# Side-chain substitutions in a minibinder against a diguanylate cyclase

The target is a diguanylate cyclase from a Phycisphaerales bacterium.

Target sequence: MVDIDNFKTINDTYGHHAGDAAIKKVSTKIQACIRKIDIAARYGGDEFAVILPSSTMEDAKTVAERIVKEVSSTPIMWDMNKIQLSVSVGVGQFDSNMSPEEITRCSDKALYEAKLAGKNTFRIFELSKQN

Starting minibinder: SELGLFIFAIPASPDNNYGLPDSMRRKFGHRVGDDDDPDRAYLIDLDEEVVAAMEREAERLGDRGAQRAVALLRAILNLMEARERRRRAAQ

The two are predicted to dock like this:
Amino acid sequence: MVDIDNFKTINDTYGHHAGDAAIKKVSTKIQACIRKIDIAARYGGDEFAVILPSSTMEDAKTVAERIVKEVSSTPIMWDMNKIQLSVSVGVGQFDSNMSPEEITRCSDKALYEAKLAGKNTFRIFELSKQN
Amino acid sequence: SELGLFIFAIPASPDNNYGLPDSMRRKFGHRVGDDDDPDRAYLIDLDEEVVAAMEREAERLGDRGAQRAVALLRAILNLMEARERRRRAAQ
Repeated sequence: MVDIDNFKTINDTYGHHAGDAAIKKVSTKIQACIRKIDIAARYGGDEFAVILPSSTMEDAKTVAERIVKEVSSTPIMWDMNKIQLSVSVGVGQFDSNMSPEEITRCSDKALYEAKLAGKNTFRIFELSKQN
Repeated sequence: SELGLFIFAIPASPDNNYGLPDSMRRKFGHRVGDDDDPDRAYLIDLDEEVVAAMEREAERLGDRGAQRAVALLRAILNLMEARERRRRAAQ
């Protein structure tokens, strides 16, 4: 059984084409969970970002929960193998006055905390409690 | 080596829209999957060439909302590149 928060292990065990299938599945689930006006981005094939314009923290929580659940509930069938997937999510609501650097630094902390909490989950960075 | 996702929620503001016009989403993004859902969100594959081209196009259009969205995408690219450098250094 491959650790699904370990994308390199999927590639090493089942080959790069299986890893590409995992990325495509995750991409499809993200796109299905957000609005047309939302902005989805991918880096390096295995890292993703979503910008939710005109959204509350509650909206962002709903999207994060849906993505985590949709990814974990839909394994990939590859060469007769069932490959289980999951994602870890850092969620933040950001003041439009925050610099892009502040936004990204806070989000990096939230993602790190989600991974420490056992992966396959999300963690929220609250703007009013930046420490 | 892990699949990570960042979600950035931006509260509504009359003066600080973060939006890419449809022309930029089509030019720089793509849809994953087989259906023709016209409401499906586009996915932008980030690298320096793409972000630089998006910066030029947002400036060409004079679209302040697009310029702000691309500035955030630039910061996201920088974050992901820094994370990649840290990951390589730890191997």

All structures and binding effects described here are computed predictions rather than measurements.

## 1. Binder position 2

The first design changes E to D at position 2, in the binder's first strand, where glutamate forms salt bridges with target K115 and K119. The calculation shows no clear difference from the starting sequence, which remains the reference, the best design so far. The shorter aspartate loses both bridges, and new backbone hydrogen bonds nearby may compensate.

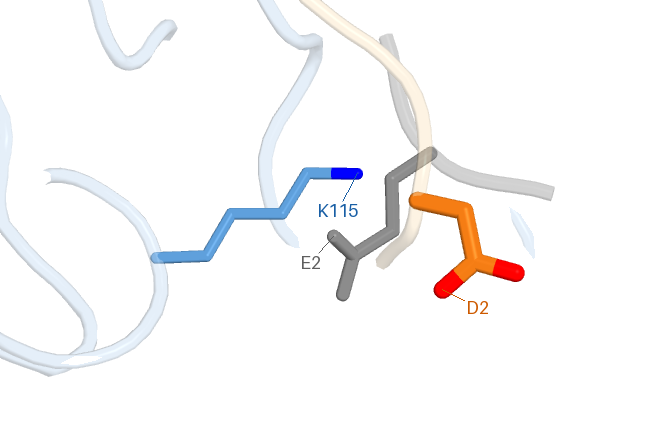
E to D at position 2 near target K115, with the old binder overlaid on the new pose (old side chain gray, new orange, target blue). Throughout, dashed lines are the polar contacts of just the one model drawn; the discussion ignores those that don't recur across predictions.

## 2. Binder position 6

The substitution is F to L at position 6, where the ring lies against target A49, S107, D108 and L111. The result is a predicted gain, and this design becomes the reference. Leucine retains the strand's backbone hydrogen bonds and touches target S107 and L111. No added contact explains the gain, though leucine may fit the space more comfortably.

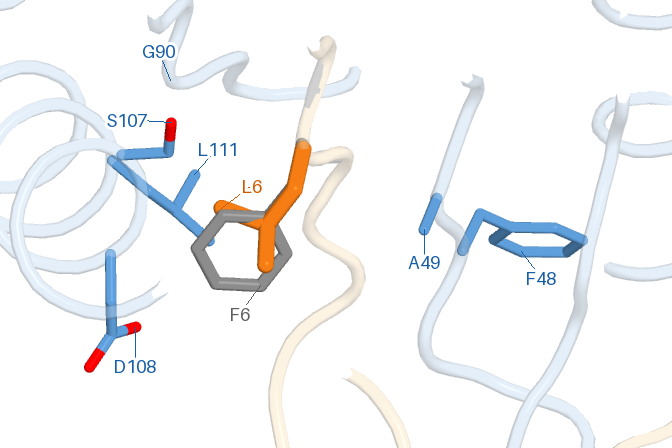
F to L at position 6, with target A49, S107, D108 and L111.

## 3. Binder positions 18 and 44

This design changes Y to N at position 18 and I to F at position 44. The loop tyrosine grazes target P53 and F94, while the second-strand isoleucine pairs through its backbone with target A40 and R42. The combination is predicted to impair binding. Phenylalanine preserves the pairing and reaches target I39, and asparagine stays peripheral. Binder H30 loses a hydrogen bond to target Q31, but the responsible substitution is unclear.

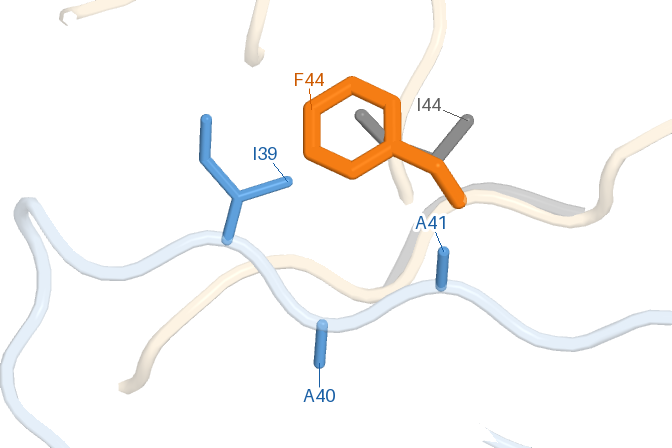
I to F at position 44, with target I39, A40 and A41.

## 4. Binder position 46

Just beyond the second strand, L to W at position 46 replaces a side chain resting on target A41. The calculation disfavors it. Tryptophan additionally touches target R42, Y43 and A49, so the contacts alone do not explain the loss; its rigid ring may be awkward to accommodate.

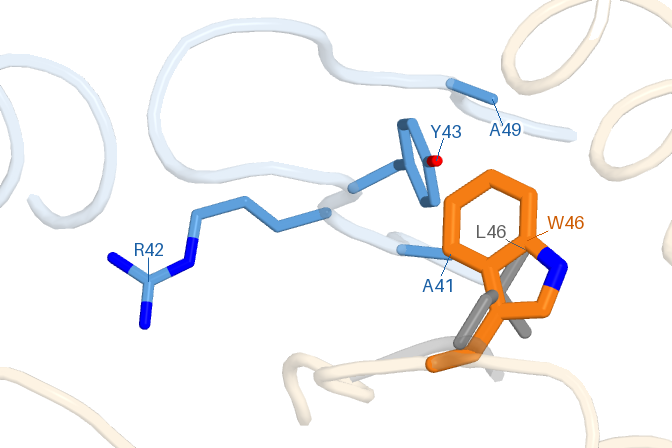
L to W at position 46, with target A41, R42, Y43 and A49.

## 5. Binder positions 5, 20 and 39

The substitutions are L to M at position 5, L to N at position 20 and D to T at position 39. Binder L5 sits among target I30, F48, A49, I67 and V89; in the loops, binder L20 touches target I39 and binder D39 skims target K36. By the model, this design is less likely to bind. Methionine loses target A49, and asparagine sets a polar group against target I39. Either could weaken hydrophobic packing, while threonine remains marginal.

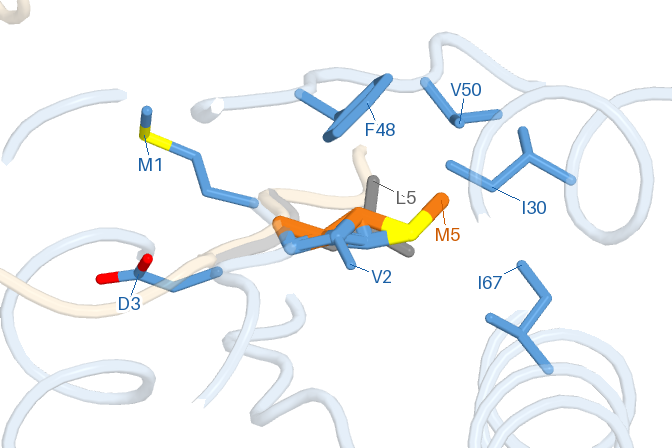
L to M at position 5, with target I30, F48, V50 and I67.

## 6. Binder position 40

R to K at position 40 alters a loop residue leaning on target Q31. Predicted binding is essentially unchanged. Lysine keeps the contact and the charge, suggesting that arginine's guanidinium group is dispensable here.

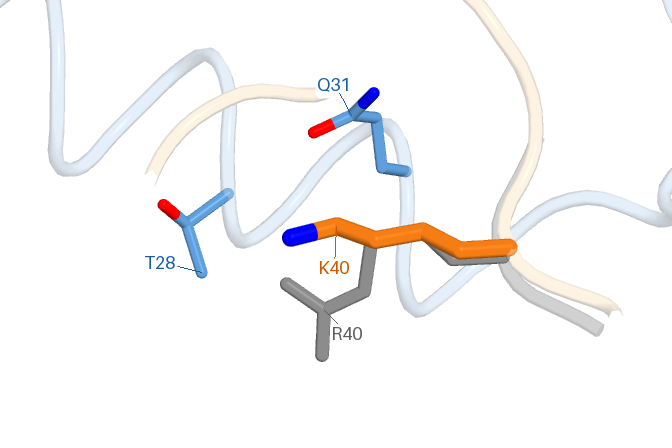
R to K at position 40, with target T28 and Q31.

## 7. Binder positions 44 and 45

This design combines I to V at position 44 with D to A at position 45. The isoleucine's backbone pairs with target A40 and R42, and the aspartate forms a salt bridge with that arginine. A predicted loss follows. Valine maintains the pairing, whereas alanine cannot form the bridge, a plausible cause that is not tested separately.

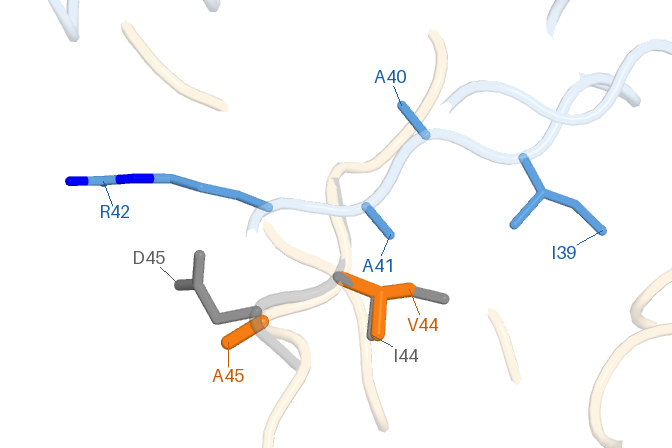
I to V at position 44 and D to A at position 45, with target A40, A41 and R42.

## 8. Binder positions 9 and 72

Here the changes are A to P at position 9 and L to Y at position 72. The alanine's backbone bonds to target G92 and F94, and the leucine, in the third helix, contacts target I51 and P100. The calculation finds little difference, and the reference stays. Proline gives up those bonds but meets target M57, A60 and V91, while tyrosine adds target I103. New packing may offset the lost pairing.

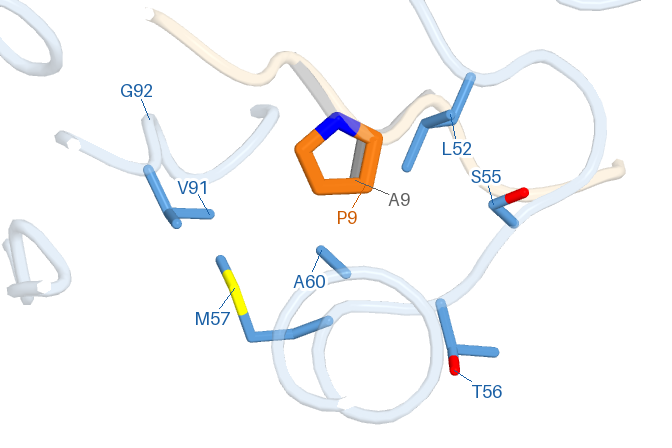
A to P at position 9, with target S55, M57, A60, V91 and G92.

## 9. Binder positions 7, 43 and 80

The design changes I to L at position 7, L to M at position 43 and M to F at position 80. Binder I7 contacts target L52, A64, V89 and V91; binder L43 lies along target Q31 and A40 to R42; binder M80 meets target Y43, E47 and F48.

Together they are predicted to improve binding, and all enter the reference. Leucine adds target V50, A60 and V63, methionine extends to target S27 and F48, and phenylalanine reaches target A49. Fuller hydrophobic packing is the likely reason, although individual contributions are unresolved.

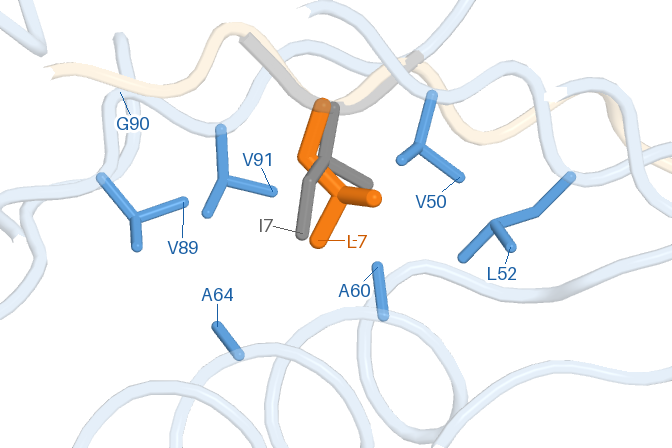
I to L at position 7, with target V50, L52, A60, A64, V89 and V91.

## 10. Binder positions 5, 6 and 79

This design carries L to M at position 5, L to V at position 6 and L to F at position 79. Binder L5 occupies the site around target F48 and V89, binder L6 contacts target A49, S107, D108 and L111, and binder L79 touches target D108. The set is disfavored by the calculation. All the new residues touch target M1, but methionine loses its backbone bond to target S88 and valine no longer reaches target L111. The first strand may be less well seated.

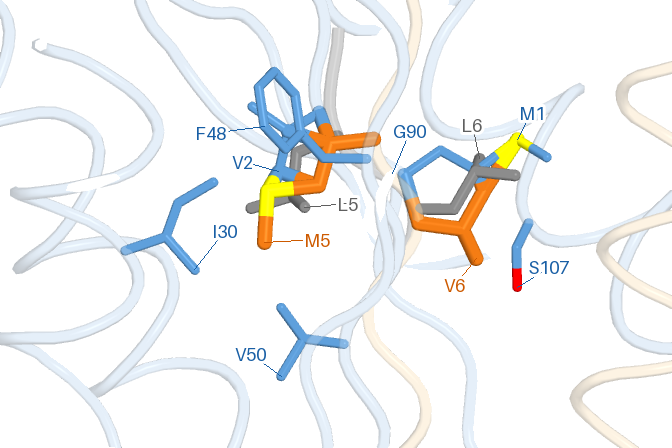
L to M at position 5 and L to V at position 6, with target M1, F48, V50 and S107.

## 11. Binder positions 6, 7 and 31

The substitutions are L to F at position 6, L to V at position 7 and R to Y at position 31. Binder L6 lies by target S107 and L111, binder L7 fills the pocket around target A60 and A64, and binder R31 only brushes target Q31. Binding is predicted to suffer. Valine retains packing only with target L52 and V89, probably underfilling the pocket. Phenylalanine also reverses an earlier predicted gain, and tyrosine finds no lasting contact.

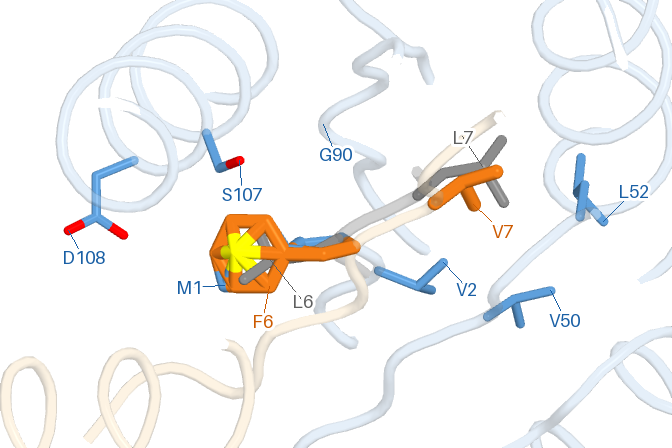
L to V at position 7 and L to F at position 6, with target V50, L52, S107 and D108.

## 12. Binder positions 2 and 4

E to D at position 2 is paired with G to S at position 4. The glutamate forms a salt bridge with target K119, and the glycine makes only backbone bonds, to target F48. By the model, this design is more likely to bind, and it becomes the reference.

Aspartate forms a salt bridge with target K115 and hydrogen bonds with target S86, V87, S88 and N120. Serine bonds to the same lysine and packs against target E47 and L111. Since aspartate alone made no clear difference in design 1, serine may help organize this polar network.

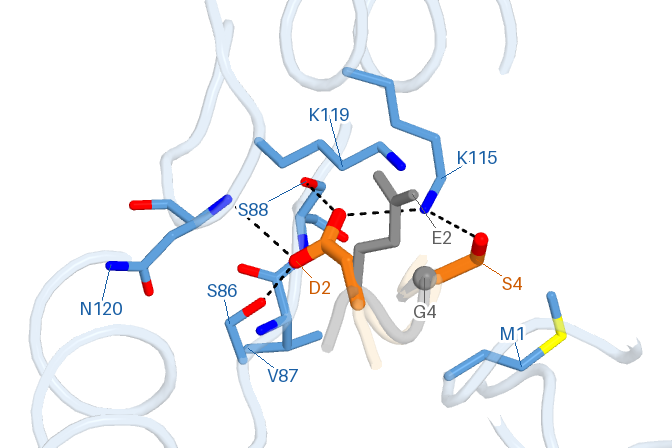
E to D at position 2 and G to S at position 4, with target S86, S88, K115 and N120.

## 13. Binder positions 3, 8 and 9

This design changes L to E at position 3, F to Y at position 8 and A to S at position 9. Binder L3 packs against target V26 and V87, binder F8 against target I51, I103, T104 and S107, and binder A9 pairs with target G92 and F94. The predicted loss is large. Tyrosine and serine gain hydrogen bonds, to target S107 and S55 respectively, but glutamate loses the leucine's packing and backbone pairing. A charge at this hydrophobic site plausibly dislodges the start of the strand.

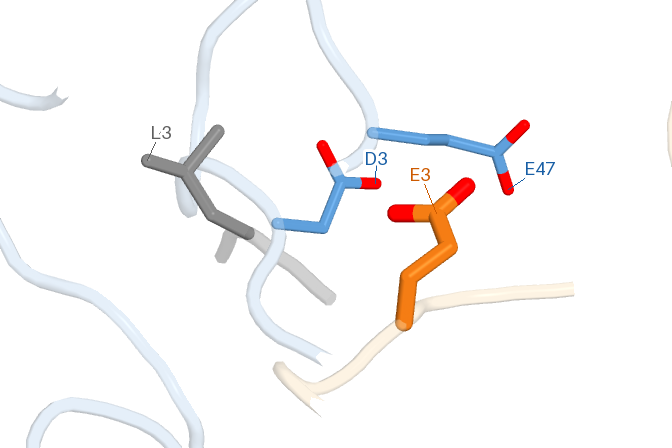
L to E at position 3 near target D3 and E47, with the old binder overlaid on the new pose.

## 14. Binder position 44

I to P at position 44 alters a residue whose backbone bonds to target A40 and R42. The calculation disfavors the substitution. Proline keeps the bond to target R42 but loses that to target A40, probably because it has no amide hydrogen to donate.

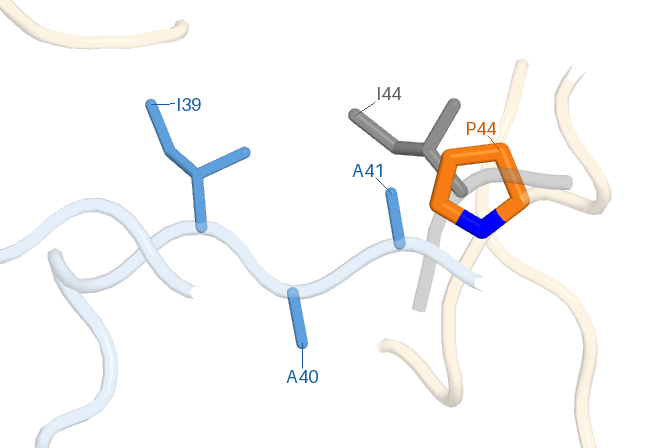
I to P at position 44, with target I39, A40 and A41.

## 15. Binder positions 4, 18 and 72

The changes are S to A at position 4, Y to H at position 18 and L to I at position 72. The serine bonds to target K115, the tyrosine touches target F94, and the leucine contacts target I51 and P100. The outcome is a predicted loss. Isoleucine keeps its partners, but histidine has no stable contact, alanine cannot bond to the lysine, and binder D2 loses target S86. A weakened polar network is one possible explanation.

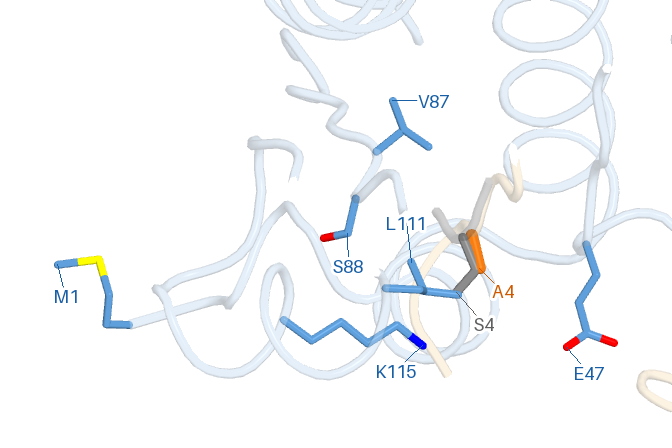
S to A at position 4, with target E47, L111 and K115.

## 16. Binder position 4

S to L at position 4 replaces the serine that bonds to target K115 and touches target E47 and L111. This is predicted to impair binding. Leucine retains the packing but not the lysine bond, and binder S1 and D2 lose their bonds to target S86. Together with design 15, this suggests that a small hydroxyl side chain suits the site.

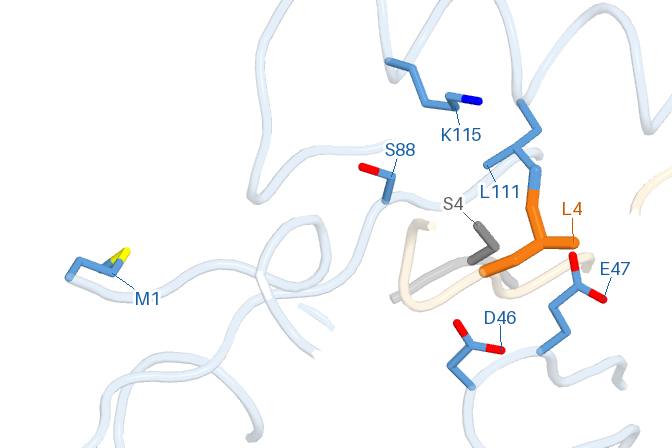
S to L at position 4, with target E47, S88, L111 and K115.

## 17. Binder position 19

G to M at position 19 adds a side chain to a loop residue that scarcely reaches target I39. The calculation shows neither gain nor loss, so the reference is retained. Methionine touches target I37 and P53, but this peripheral packing appears to contribute little.

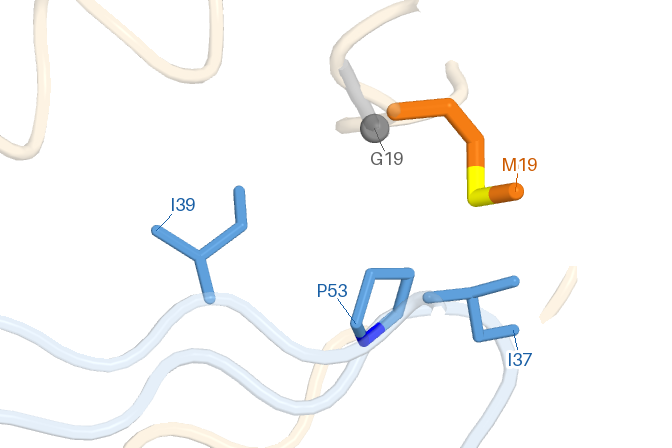
G to M at position 19, with target I37, I39 and P53.

## 18. Binder positions 5 and 10

The substitutions are L to D at position 5 and I to E at position 10. Binder L5 packs among target F48, A49, V50, I67 and V89, and binder I10 against target I51, L52, P53 and F94; both also pair through their backbones. By the model, this design is far less likely to bind. Neither acidic residue holds a stable contact, probably because burying charge in these hydrophobic sites is too costly.

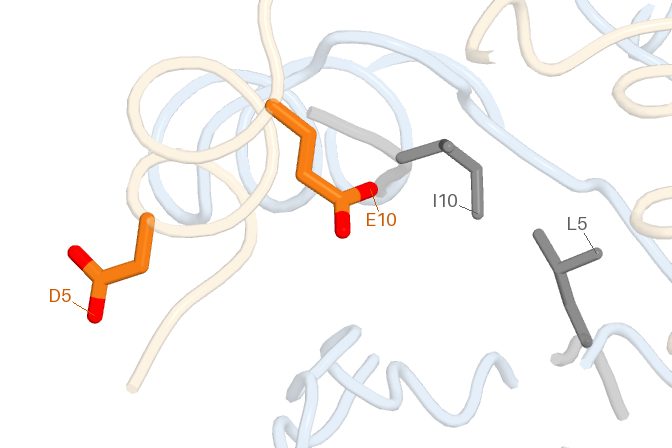
L to D at position 5 and I to E at position 10, with the old binder overlaid on the new pose and no target residue close enough to draw.

## What the predictions favor

Design 12 is the best overall, with a confidently modelled interface and a large predicted gain over the start. It carries binder D2, S4, L6, L7, M43 and F80.

Final sequence: SDLSLLLFAIPASPDNNYGLPDSMRRKFGHRVGDDDDPDRAYMIDLDEEVVAAMEREAERLGDRGAQRAVALLRAILNLFEARERRRRAAQ

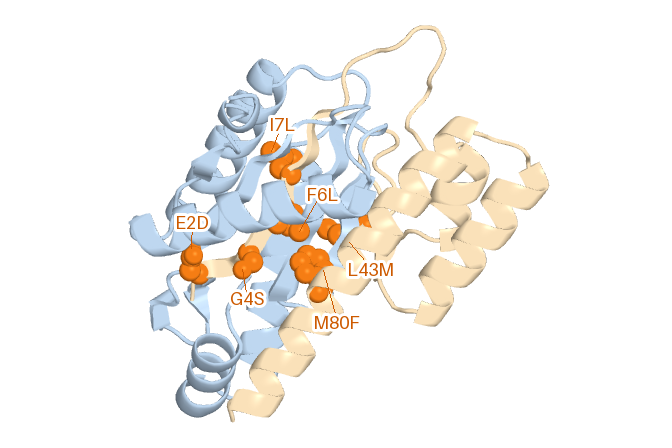
The final complex, with the target pale blue, the binder pale orange and the side chains that differ from the start as orange spheres.

The predictions favor a first strand that pairs with target strands on both sides, along F48 to L52 and S86 to G92. Its hydrophobic side chains carry much of the interface: leucine at binder positions 3, 5, 6 and 7, phenylalanine at 8 and isoleucine at 10. At its start, short polar residues, binder D2 and S4, suit the region around target S86, S88 and K115.

A second strand pairs with target A40 and R42. The favored arrangement has methionine at binder position 43, a backbone amide hydrogen at 44, aspartate at 45 and leucine at 46. On the third helix, binder F80 packs by target Y43 and F48, and binder R83 forms salt bridges with target E47 and D108. Several of these preferences rest on combined substitutions or modelled contacts alone.

The calculations most strongly disfavor designs that put acidic residues at binder positions 3, 5 or 10. They also argue against leucine at 4, phenylalanine at 6, proline at 44, tryptophan at 46 and, less directly, valine at 6 or 7. Added bulk seems useful where it fills a hydrophobic pocket while preserving strand pairing, and extra contacts alone do not ensure a predicted gain.